Tuning a nanobody against a WYL domain-containing protein

A patch of strands and neighbouring loops, with aromatic, polar and charged side chains, is the surface this nanobody covers on its target, a WYL domain-containing protein from Asticcacaulis. All structures here are computed, and the binding verdicts are drawn from their interfaces, not from measurements.

Target: MAEAPQASSTRNVEHEQALCQAIIAGVQVILRYEDGKNERTFEPFAVYYTAKDRSRVSVSGVQVRDSAKPIGPSTPQAFDVAKITRITITSKKFKPDPRFTPTDRLYANGIICYAKV

Starting nanobody: QVQLVESGGGLVQAGGSLRLSCTASGRTSSLKNMAWFRQAPGKERDRVSAIELSGGSTWYHDSVKGRFTISRDNAKNTVYLQMNSLKPEDTAVYYCAANDVPFSNLEDDMEYWGQGTQVTVSS

In silico complex, binder last:
């Protein structure tokens, strides 16, 4: 667990670990984000340090469902892990989007865990 | 080496509509995502909407779904934000941002930023 400067930790290590478990297992998660009560079904690829602030950790992947709206197209997305308020690991398997690669410039500050394929 | 210029902000009554535009110039061929952020007085900047330029996939903050629509015109290097059914809480400075990475439209992963355009929604 990284020590936060002065005020408080901005990382949520428990959520980082849950996302990594889901990534390694290749399963969808259901998450809530910020002050929203809707549940988002998300297919995570990588938990990584952001390019601008190594004290922040994000997760990249594809959102496939939003409980508040009719099913629409899947959406590539990243979330600030510290702003995720709930994570549920499901048993629903998925294949990562073929555009995912752990060597992408997005991950230049480092990857904590990523989908192997 | 990319400049973003927003336009279309202004004052509008609640229930009204505005369309924001953001035009990219310079070395735009590497851009992958463009997004709108907003910052209301006394609040942190929030992600409003984003679009993947090659595939057209879109993202919306829950507070604007059904009211706002992002679209693109790749030939003009322009994205639009159609804002309908505006509410006073939509009052903010709206910023256009862009990056050249896949899978992220987070604020921290944006490389280029416009100067912002004010939107004020009166009751």
């Amino acid at each position: 667990m990284a020590e936060a400067p002065q005020a408080s930790s901005t990382r949520n290590v428990e959520h980082e670990q849950a996302l990594c478990q889901a990534i390694i297992a290749g399963v969808q998660v259901i998450l809530r984000y910020e002050d929203g009560k809707n549940e988002r079904t998300f297919e995570p690829f990588a938990v990584y340090y952001t390019a601008k602030d190594r004290s922040r950790v994000s997760v990249s992947g594809v959102q496939v469902r939003d409980s508040a709206k009719p099913i629409g197209p899947s959406t590539p997305q990243a979330f600030d892990v510290a702003k995720i308020t709930r994570i549920t690991i499901t048993s629903k398997k998925f294949k990562p989007d073929p555009r995912f690669t752990p060597t992408d410039r997005l991950y230049a500050n480092g990857i904590i865990c990523y989908a192997k394929v | 080496q990319v400049q973003l210029v927003e336009s279309g902000g202004g004052l509008v009554q609640a229930g009204g509509s505005l369309r924001l535009s953001c035009t990219a110039s310079g070395r735009t061929s590497s851009l992958k995502n463009m997004a709108w952020f907003r910052q209301a007085p006394g609040k942190e900047r929030d992600r409003v909407s984003a679009i993947e330029l090659s595939g057209g996939s879109t993202w919306y903050h829950d507070s604007v779904k059904g009211r706002f629509t992002i679209s693109r015109d790749n030939a003009k290097n322009t994205v639009y934000l159609q804002m309908n059914s505006l509410k006073p809480e939509d009052t903010a400075v709206y910023y256009c941002a862009a990056n050249d990475v896949p899978f992220s439209n987070l604020e921290d992963d944006m490389e280029y930023w416009g100067q912002g355009t004010q939107v004020t929604v009166s009751s």

Numbering is sequential along each chain, with no antibody scheme. Each round mutates the nanobody's baseline, the best design so far.

What does S57N do in CDR2?

Prediction: Binding is essentially unchanged, so the baseline stays. Ser57 only grazes the target's Ser74 and Pro76. Asparagine hydrogen-bonds to the Ser74 backbone and rests against Thr75, but these added contacts bring no clear benefit.

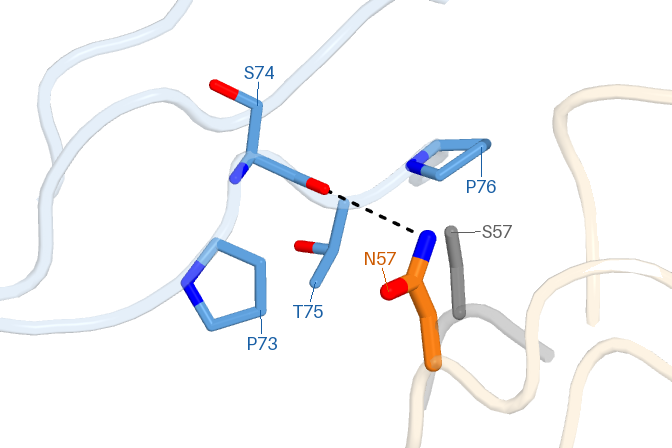
S57N near target Ser74, Thr75 and Pro76, with the old side chain gray, the new one orange and target residues blue. The close-ups each come from a single predicted structure, whose polar contacts are dashed; only those that persist from model to model count as bonds in the text.

How does S57K+V101N+S104D fare?

Prediction: It is predicted to bind worse and is dropped. No reliable pose emerges. In the baseline's CDR3, Val101 packs against target Arg105 and Leu106, and Ser104 also meets Leu106. More polar replacements may suit that leucine poorly, though no single mutation can be blamed.

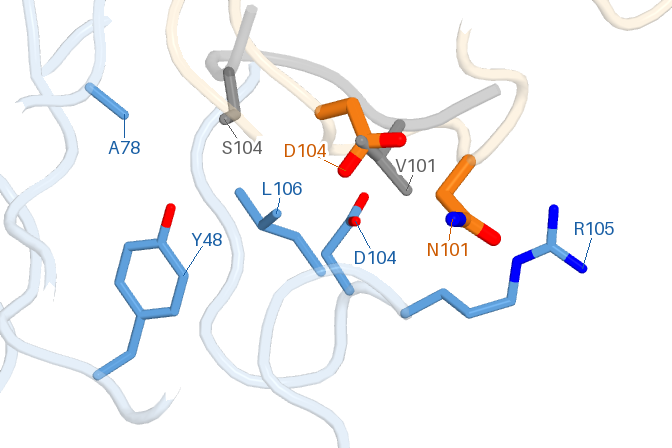
V101N+S104D laid onto the baseline pose, near target Arg105 and Leu106.

What happens with F103A in CDR3?

Prediction: The mutation is predicted to impair binding and is not kept. Phe103 nestles among the target's Phe45, Pro76, Asp97, Arg99 and Phe100, and its backbone hydrogen-bonds to that of Ala78. The variant has no dependable pose, plausibly because a methyl group cannot fill the ring's space.

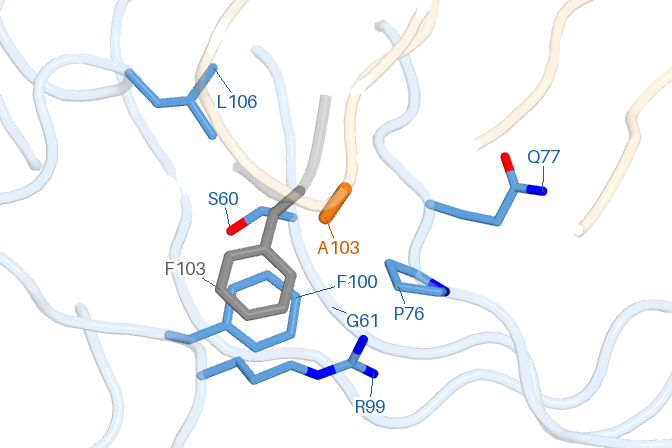
F103A near target Pro76, Arg99 and Phe100.

What about G55R+S57G, both in CDR2?

Prediction: The pair is predicted to bind far better and becomes the baseline. Gly55 had no consistent partner, and Arg55 merely brushes target Pro73 and Ser74. Gly57 touches about as lightly as serine did. Elsewhere, the binder's Glu52 now packs against Pro76 and its Thr58 hydrogen-bonds to Lys69, while Phe103 loses its bond to Ala78. Glycine's flexibility may let the loop settle differently, but the two mutations are not separated.

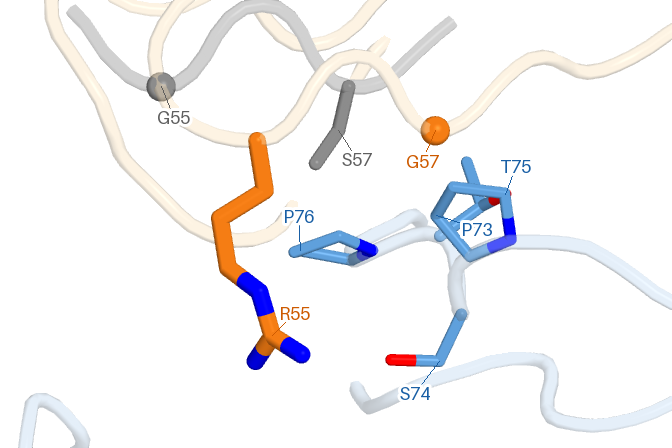
G55R+S57G beside target Pro73, Ser74, Thr75 and Pro76.

Where does N33F+F103S+S104T lead?

Prediction: This variant is predicted to bind much worse and is discarded. Its placement is uncertain. Asn33 in CDR1 only skimmed target Pro76, and Ser104 lay against Leu106. Trading the Phe103 ring, which now also reaches target Val62, for a small polar group is the likeliest cause.

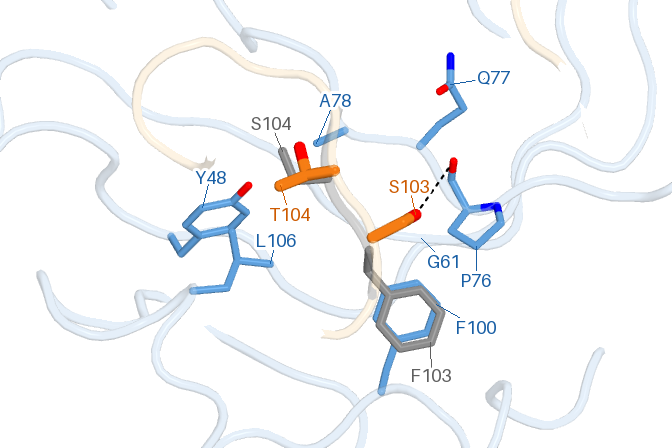
F103S+S104T near target Pro76, Phe100 and Leu106.

What is the effect of N33D?

Prediction: Binding stays about level, and the baseline stands. Aspartate skims target Pro76 just as asparagine did. The binder's Arg47, Trp59 and Ser104 gain hydrogen bonds to target Gln77, Gln63 and Tyr48 respectively, while its Asn105 stops packing against Gln77. This peripheral position seems to tolerate a negative charge.

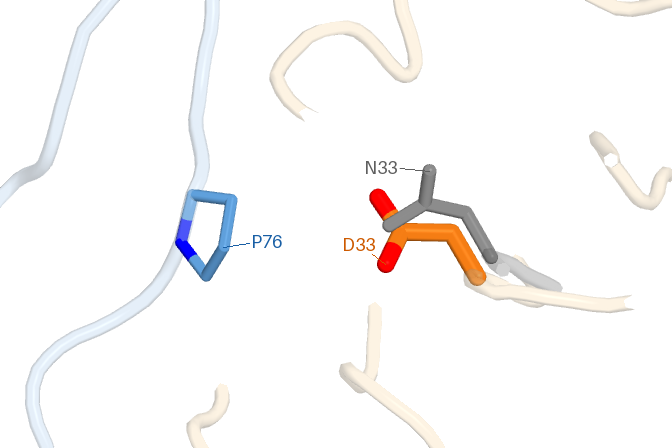
N33D beside target Pro76.

How does CDR3 respond to V101W+F103R+D108L?

Prediction: The set is predicted to impair binding severely and is left behind. No trustworthy pose is found. It enlarges the valine beside target Arg105 and Leu106, puts a charge in the largely nonpolar Phe103 pocket, and removes the acid that Asp108 offered target Arg56. Any of these could contribute.

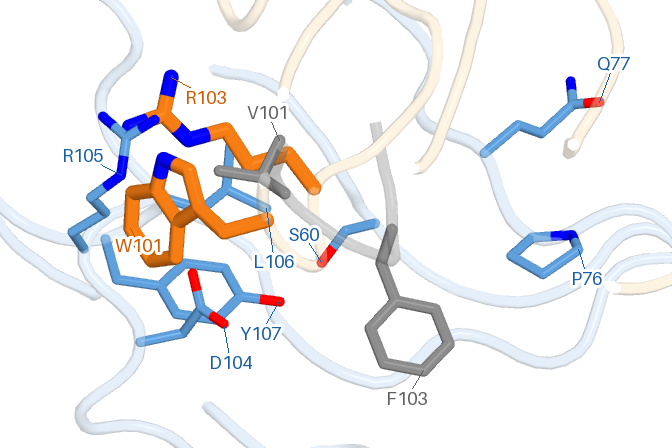
V101W+F103R laid onto the baseline pose, near target Pro76, Arg105 and Leu106.

And E52Y+F103L+D108I?

Prediction: It too is predicted to bind far worse, so the baseline holds. Glu52 in CDR2 and Asp108 formed salt bridges with target Arg99 and Arg56, which neutral replacements cannot make. With Phe103 also changed and no firm pose, the causes remain entangled.

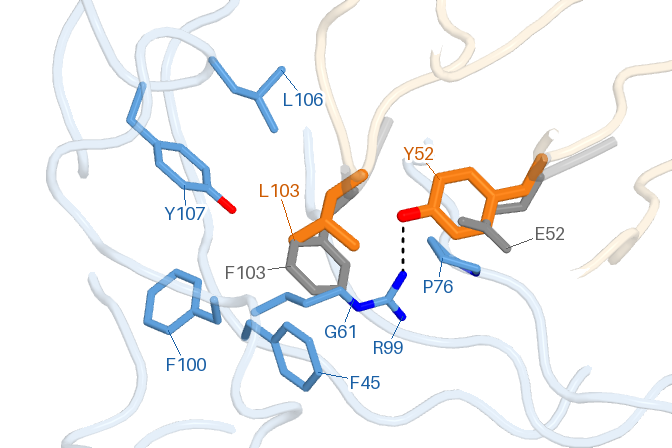
E52Y+F103L near target Phe45, Pro76, Arg99 and Phe100.

What comes of W59S+F103L?

Prediction: The pair is predicted to impair binding sharply and is set aside. Trp59 in CDR2 lay against target Arg40 and Gln77, a broad contact that serine is probably too small to supply. The variant loses two aromatic rings and has no convincing pose.

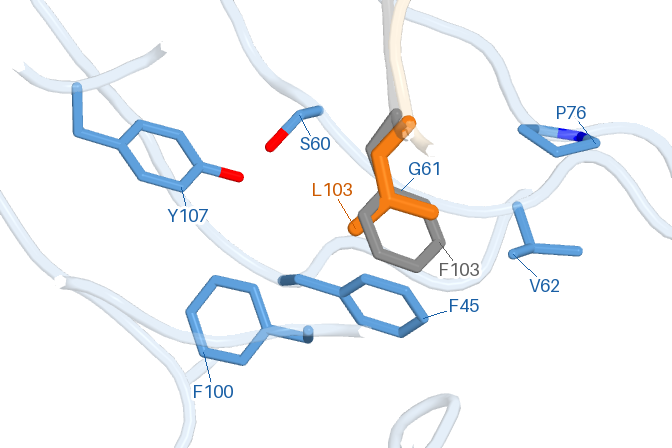
F103L near target Phe45, Val62 and Phe100.

What does F103L do alone?

Prediction: The design is predicted to bind far worse and is not adopted. Leucine still meets target Phe45 and Phe100 but no longer packs against Val62, Pro76, Asp97 or Arg99. The binder's Asn105 trades packing on Gln77 for a hydrogen bond. Hydrophobicity alone seems insufficient, suggesting that the pocket needs the ring's size and flat shape. This mutation could by itself explain the previous two rounds.

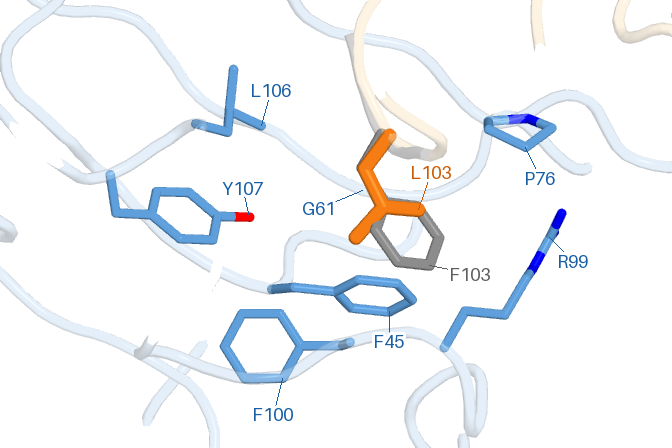
F103L near target Phe45, Pro76, Arg99 and Phe100.

What follows from D100Y+F103L?

Prediction: Again the variant is predicted to bind much worse and is dropped. Tyrosine removes the charge behind Asp100's salt bridge with target Arg105, and no reliable pose results. Since F103L is so costly alone, little can be concluded about position 100.

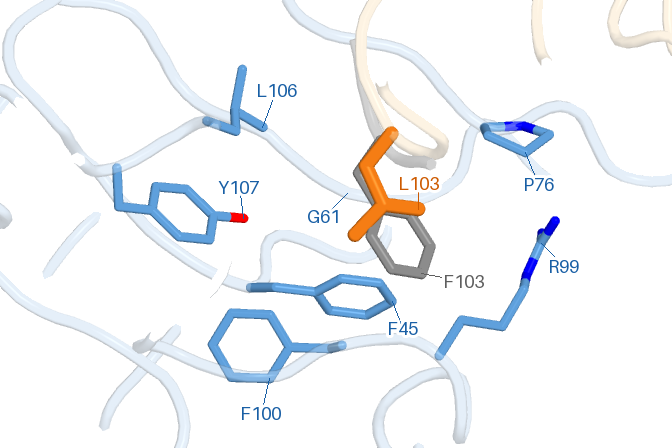
F103L with target Phe45, Phe100 and Tyr107 around it.

How does D100E+N105T+E111D play out in CDR3?

Prediction: The trio is predicted to improve binding and becomes the baseline. Asn105 simply packed against target Gln77, whereas Thr105 also hydrogen-bonds to it through both backbone and side chain. Glu100 gives up the salt bridge to target Arg105, while Asp111 keeps the one Glu111 made.

Elsewhere, the binder's Arg47 bonds to Gln77 and its Trp59 gains packing on Tyr33 and Phe79, while its Thr58 and Asp62 lose bonds to Thr75 and Asn38. A closer fit around Gln77 may explain the gain, though no mutation is isolated.

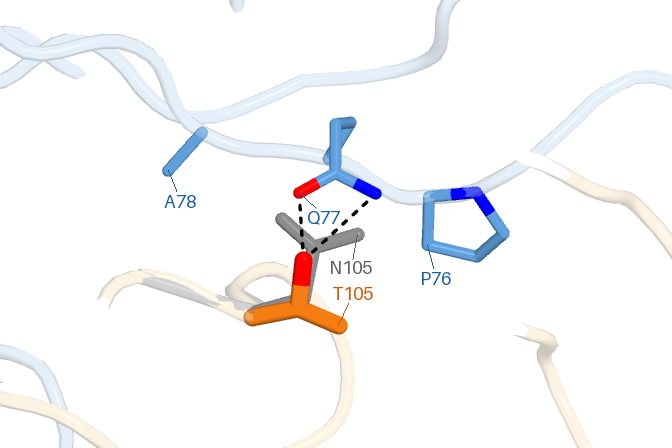
N105T beside target Pro76, Gln77 and Ala78.

What does S104R change?

Prediction: It is predicted to impair binding greatly and is not retained. Serine packed against target Leu106. Arginine does too, adding packing on Tyr48 and hydrogen bonds to Tyr48 and the Leu106 backbone. However, the binder's Val101 loses target Arg105, its Thr105 loses the backbone bond to Gln77, and its Asp62 loses a bond to the Asn38 backbone. The long side chain may win its contacts by displacing others.

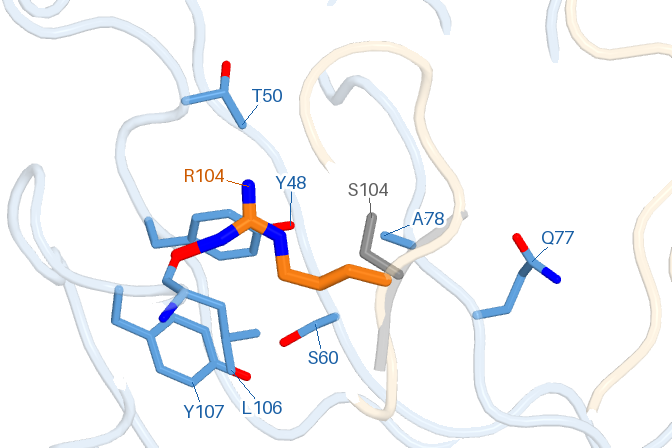
S104R near target Tyr48 and Leu106.

How about E100D+L106Y?

Prediction: This pair is predicted to bind far worse and is discarded. Its pose is unresolved. Position 100, which only brushed target Arg105, returns to an aspartate that earlier baselines accommodated. Suspicion therefore falls on the binder's Leu106, which packed against target Ala78 and Phe79, where tyrosine may be too bulky or polar.

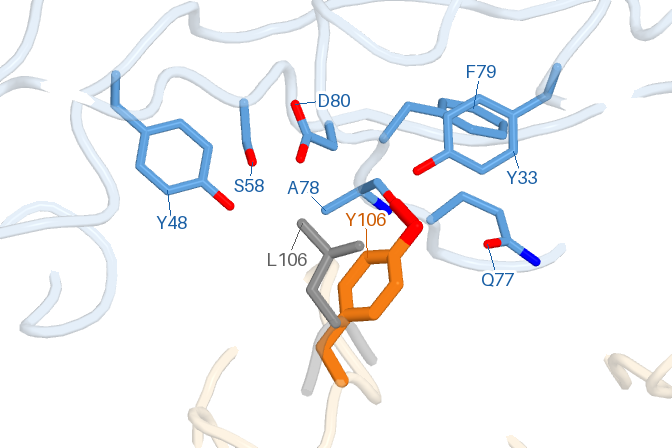
L106Y near target Ala78 and Phe79.

What results from S104T+T105R+D111E?

Prediction: The combination is predicted to impair binding heavily, leaving the baseline in place. Thr104 swaps packing on target Leu106 for a backbone bond to Ala78, and Glu111 keeps the salt bridge to target Arg105. The binder's new Arg105 abandons Gln77 and lies against target Leu106, close to the target's own Arg105. Lost hydrogen bonds and charge repulsion are plausible causes, though neither is tested alone.

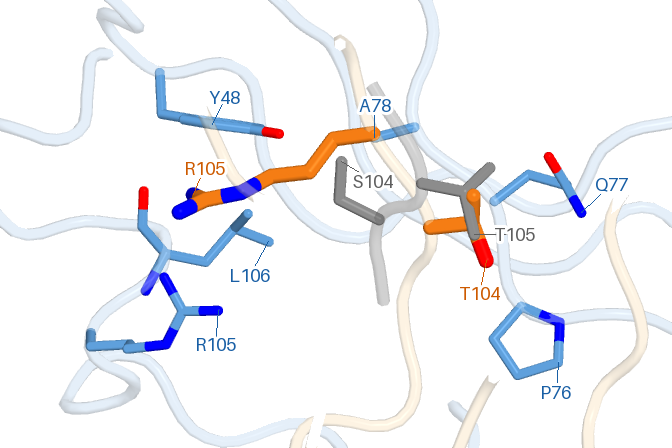
S104T+T105R near target Gln77, Ala78, Arg105 and Leu106.

Where does T58L+D109Y land?

Prediction: It is predicted to bind worse and is not carried forward. Thr58 hydrogen-bonded to target Lys69, while leucine only grazes Gln63, Pro73 and Thr75. In CDR3, Tyr109 loses aspartate's hydrogen bond to target Tyr48, instead packing against Tyr48 and Thr50 and bonding to the Leu106 backbone. The new contacts apparently fail to repay the lost polar ones.

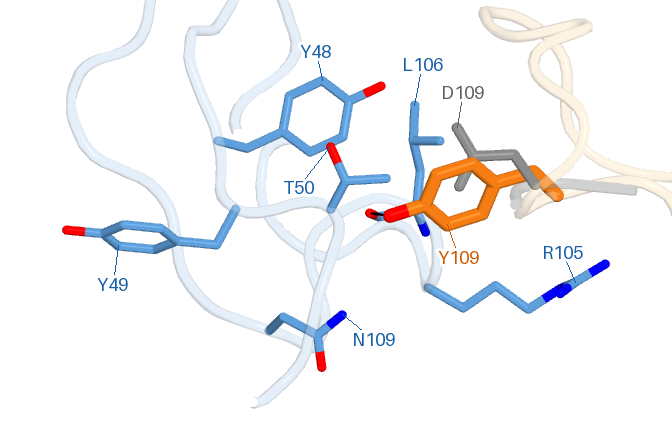
D109Y near target Tyr48, Thr50 and Leu106.

What does P102L do in CDR3?

Prediction: The mutant is predicted to bind better and becomes the baseline. Proline made only light contact with target Pro76 and Asp104, whereas leucine packs against Pro76 and Arg99. Its longer nonpolar side chain probably extends the packing beside Phe103, outweighing a lost salt bridge between the binder's Arg55 and target Asp97.

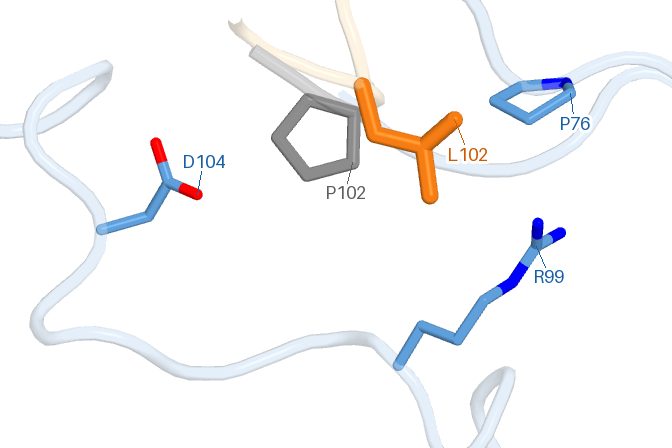
P102L near target Pro76, Arg99 and Asp104.

How does F103G+T105N+L106E turn out?

Prediction: It is predicted to bind far worse and is dropped. No dependable pose is found. The mutations remove the Phe103 ring, replace the threonine bonded to target Gln77, and put an acid where leucine met nonpolar Ala78 and Phe79. Losing the ring may be enough by itself.

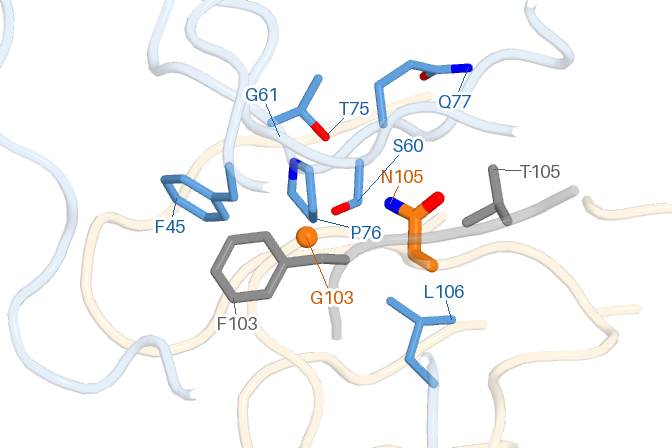
F103G+T105N near target Phe45, Pro76 and Gln77.

The best design overall carries G55R+S57G+D100E+P102L+N105T+E111D. It is predicted to bind far better than the starting nanobody, with a confidently modelled interface.

Final nanobody: QVQLVESGGGLVQAGGSLRLSCTASGRTSSLKNMAWFRQAPGKERDRVSAIELSRGGTWYHDSVKGRFTISRDNAKNTVYLQMNSLKPEDTAVYYCAANEVLFSTLEDDMDYWGQGTQVTVSS

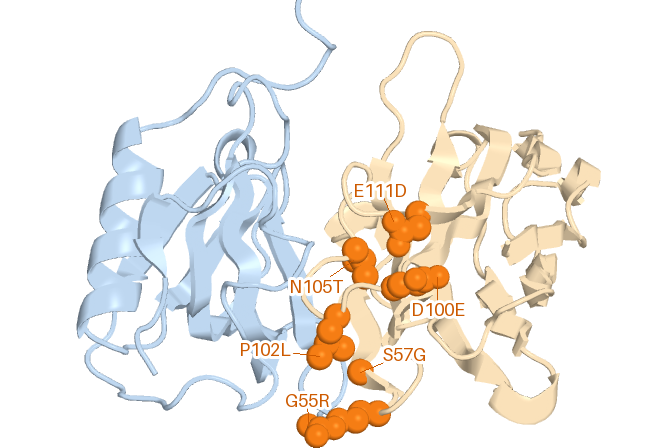
The final complex, with the target pale blue, the binder pale orange and side chains that differ from the start as orange spheres.

What, then, does this target want? The predictions favor phenylalanine at binder position 103, among target Phe45, Pro76, Arg99 and Phe100, with leucine at 102 extending the packing. With less certainty, since these mutations came in groups, they favor Arg55 with Gly57 in CDR2, and Thr105 hydrogen-bonded to target Gln77 alongside Glu100 and Asp111.

The favored design also keeps Trp59 and Leu106 against target Phe79, Thr58 bonded to Lys69, and Asp109 bonded to Tyr48. Its acidic Glu52, Asp62, Asp108 and Asp111 pair with target Arg99, Arg40, Arg56 and Arg105, respectively. The predictions argue against replacing the ring at 103, even with leucine, against arginine at 104, and more tentatively against arginine at 105 or tyrosine or glutamate at 106.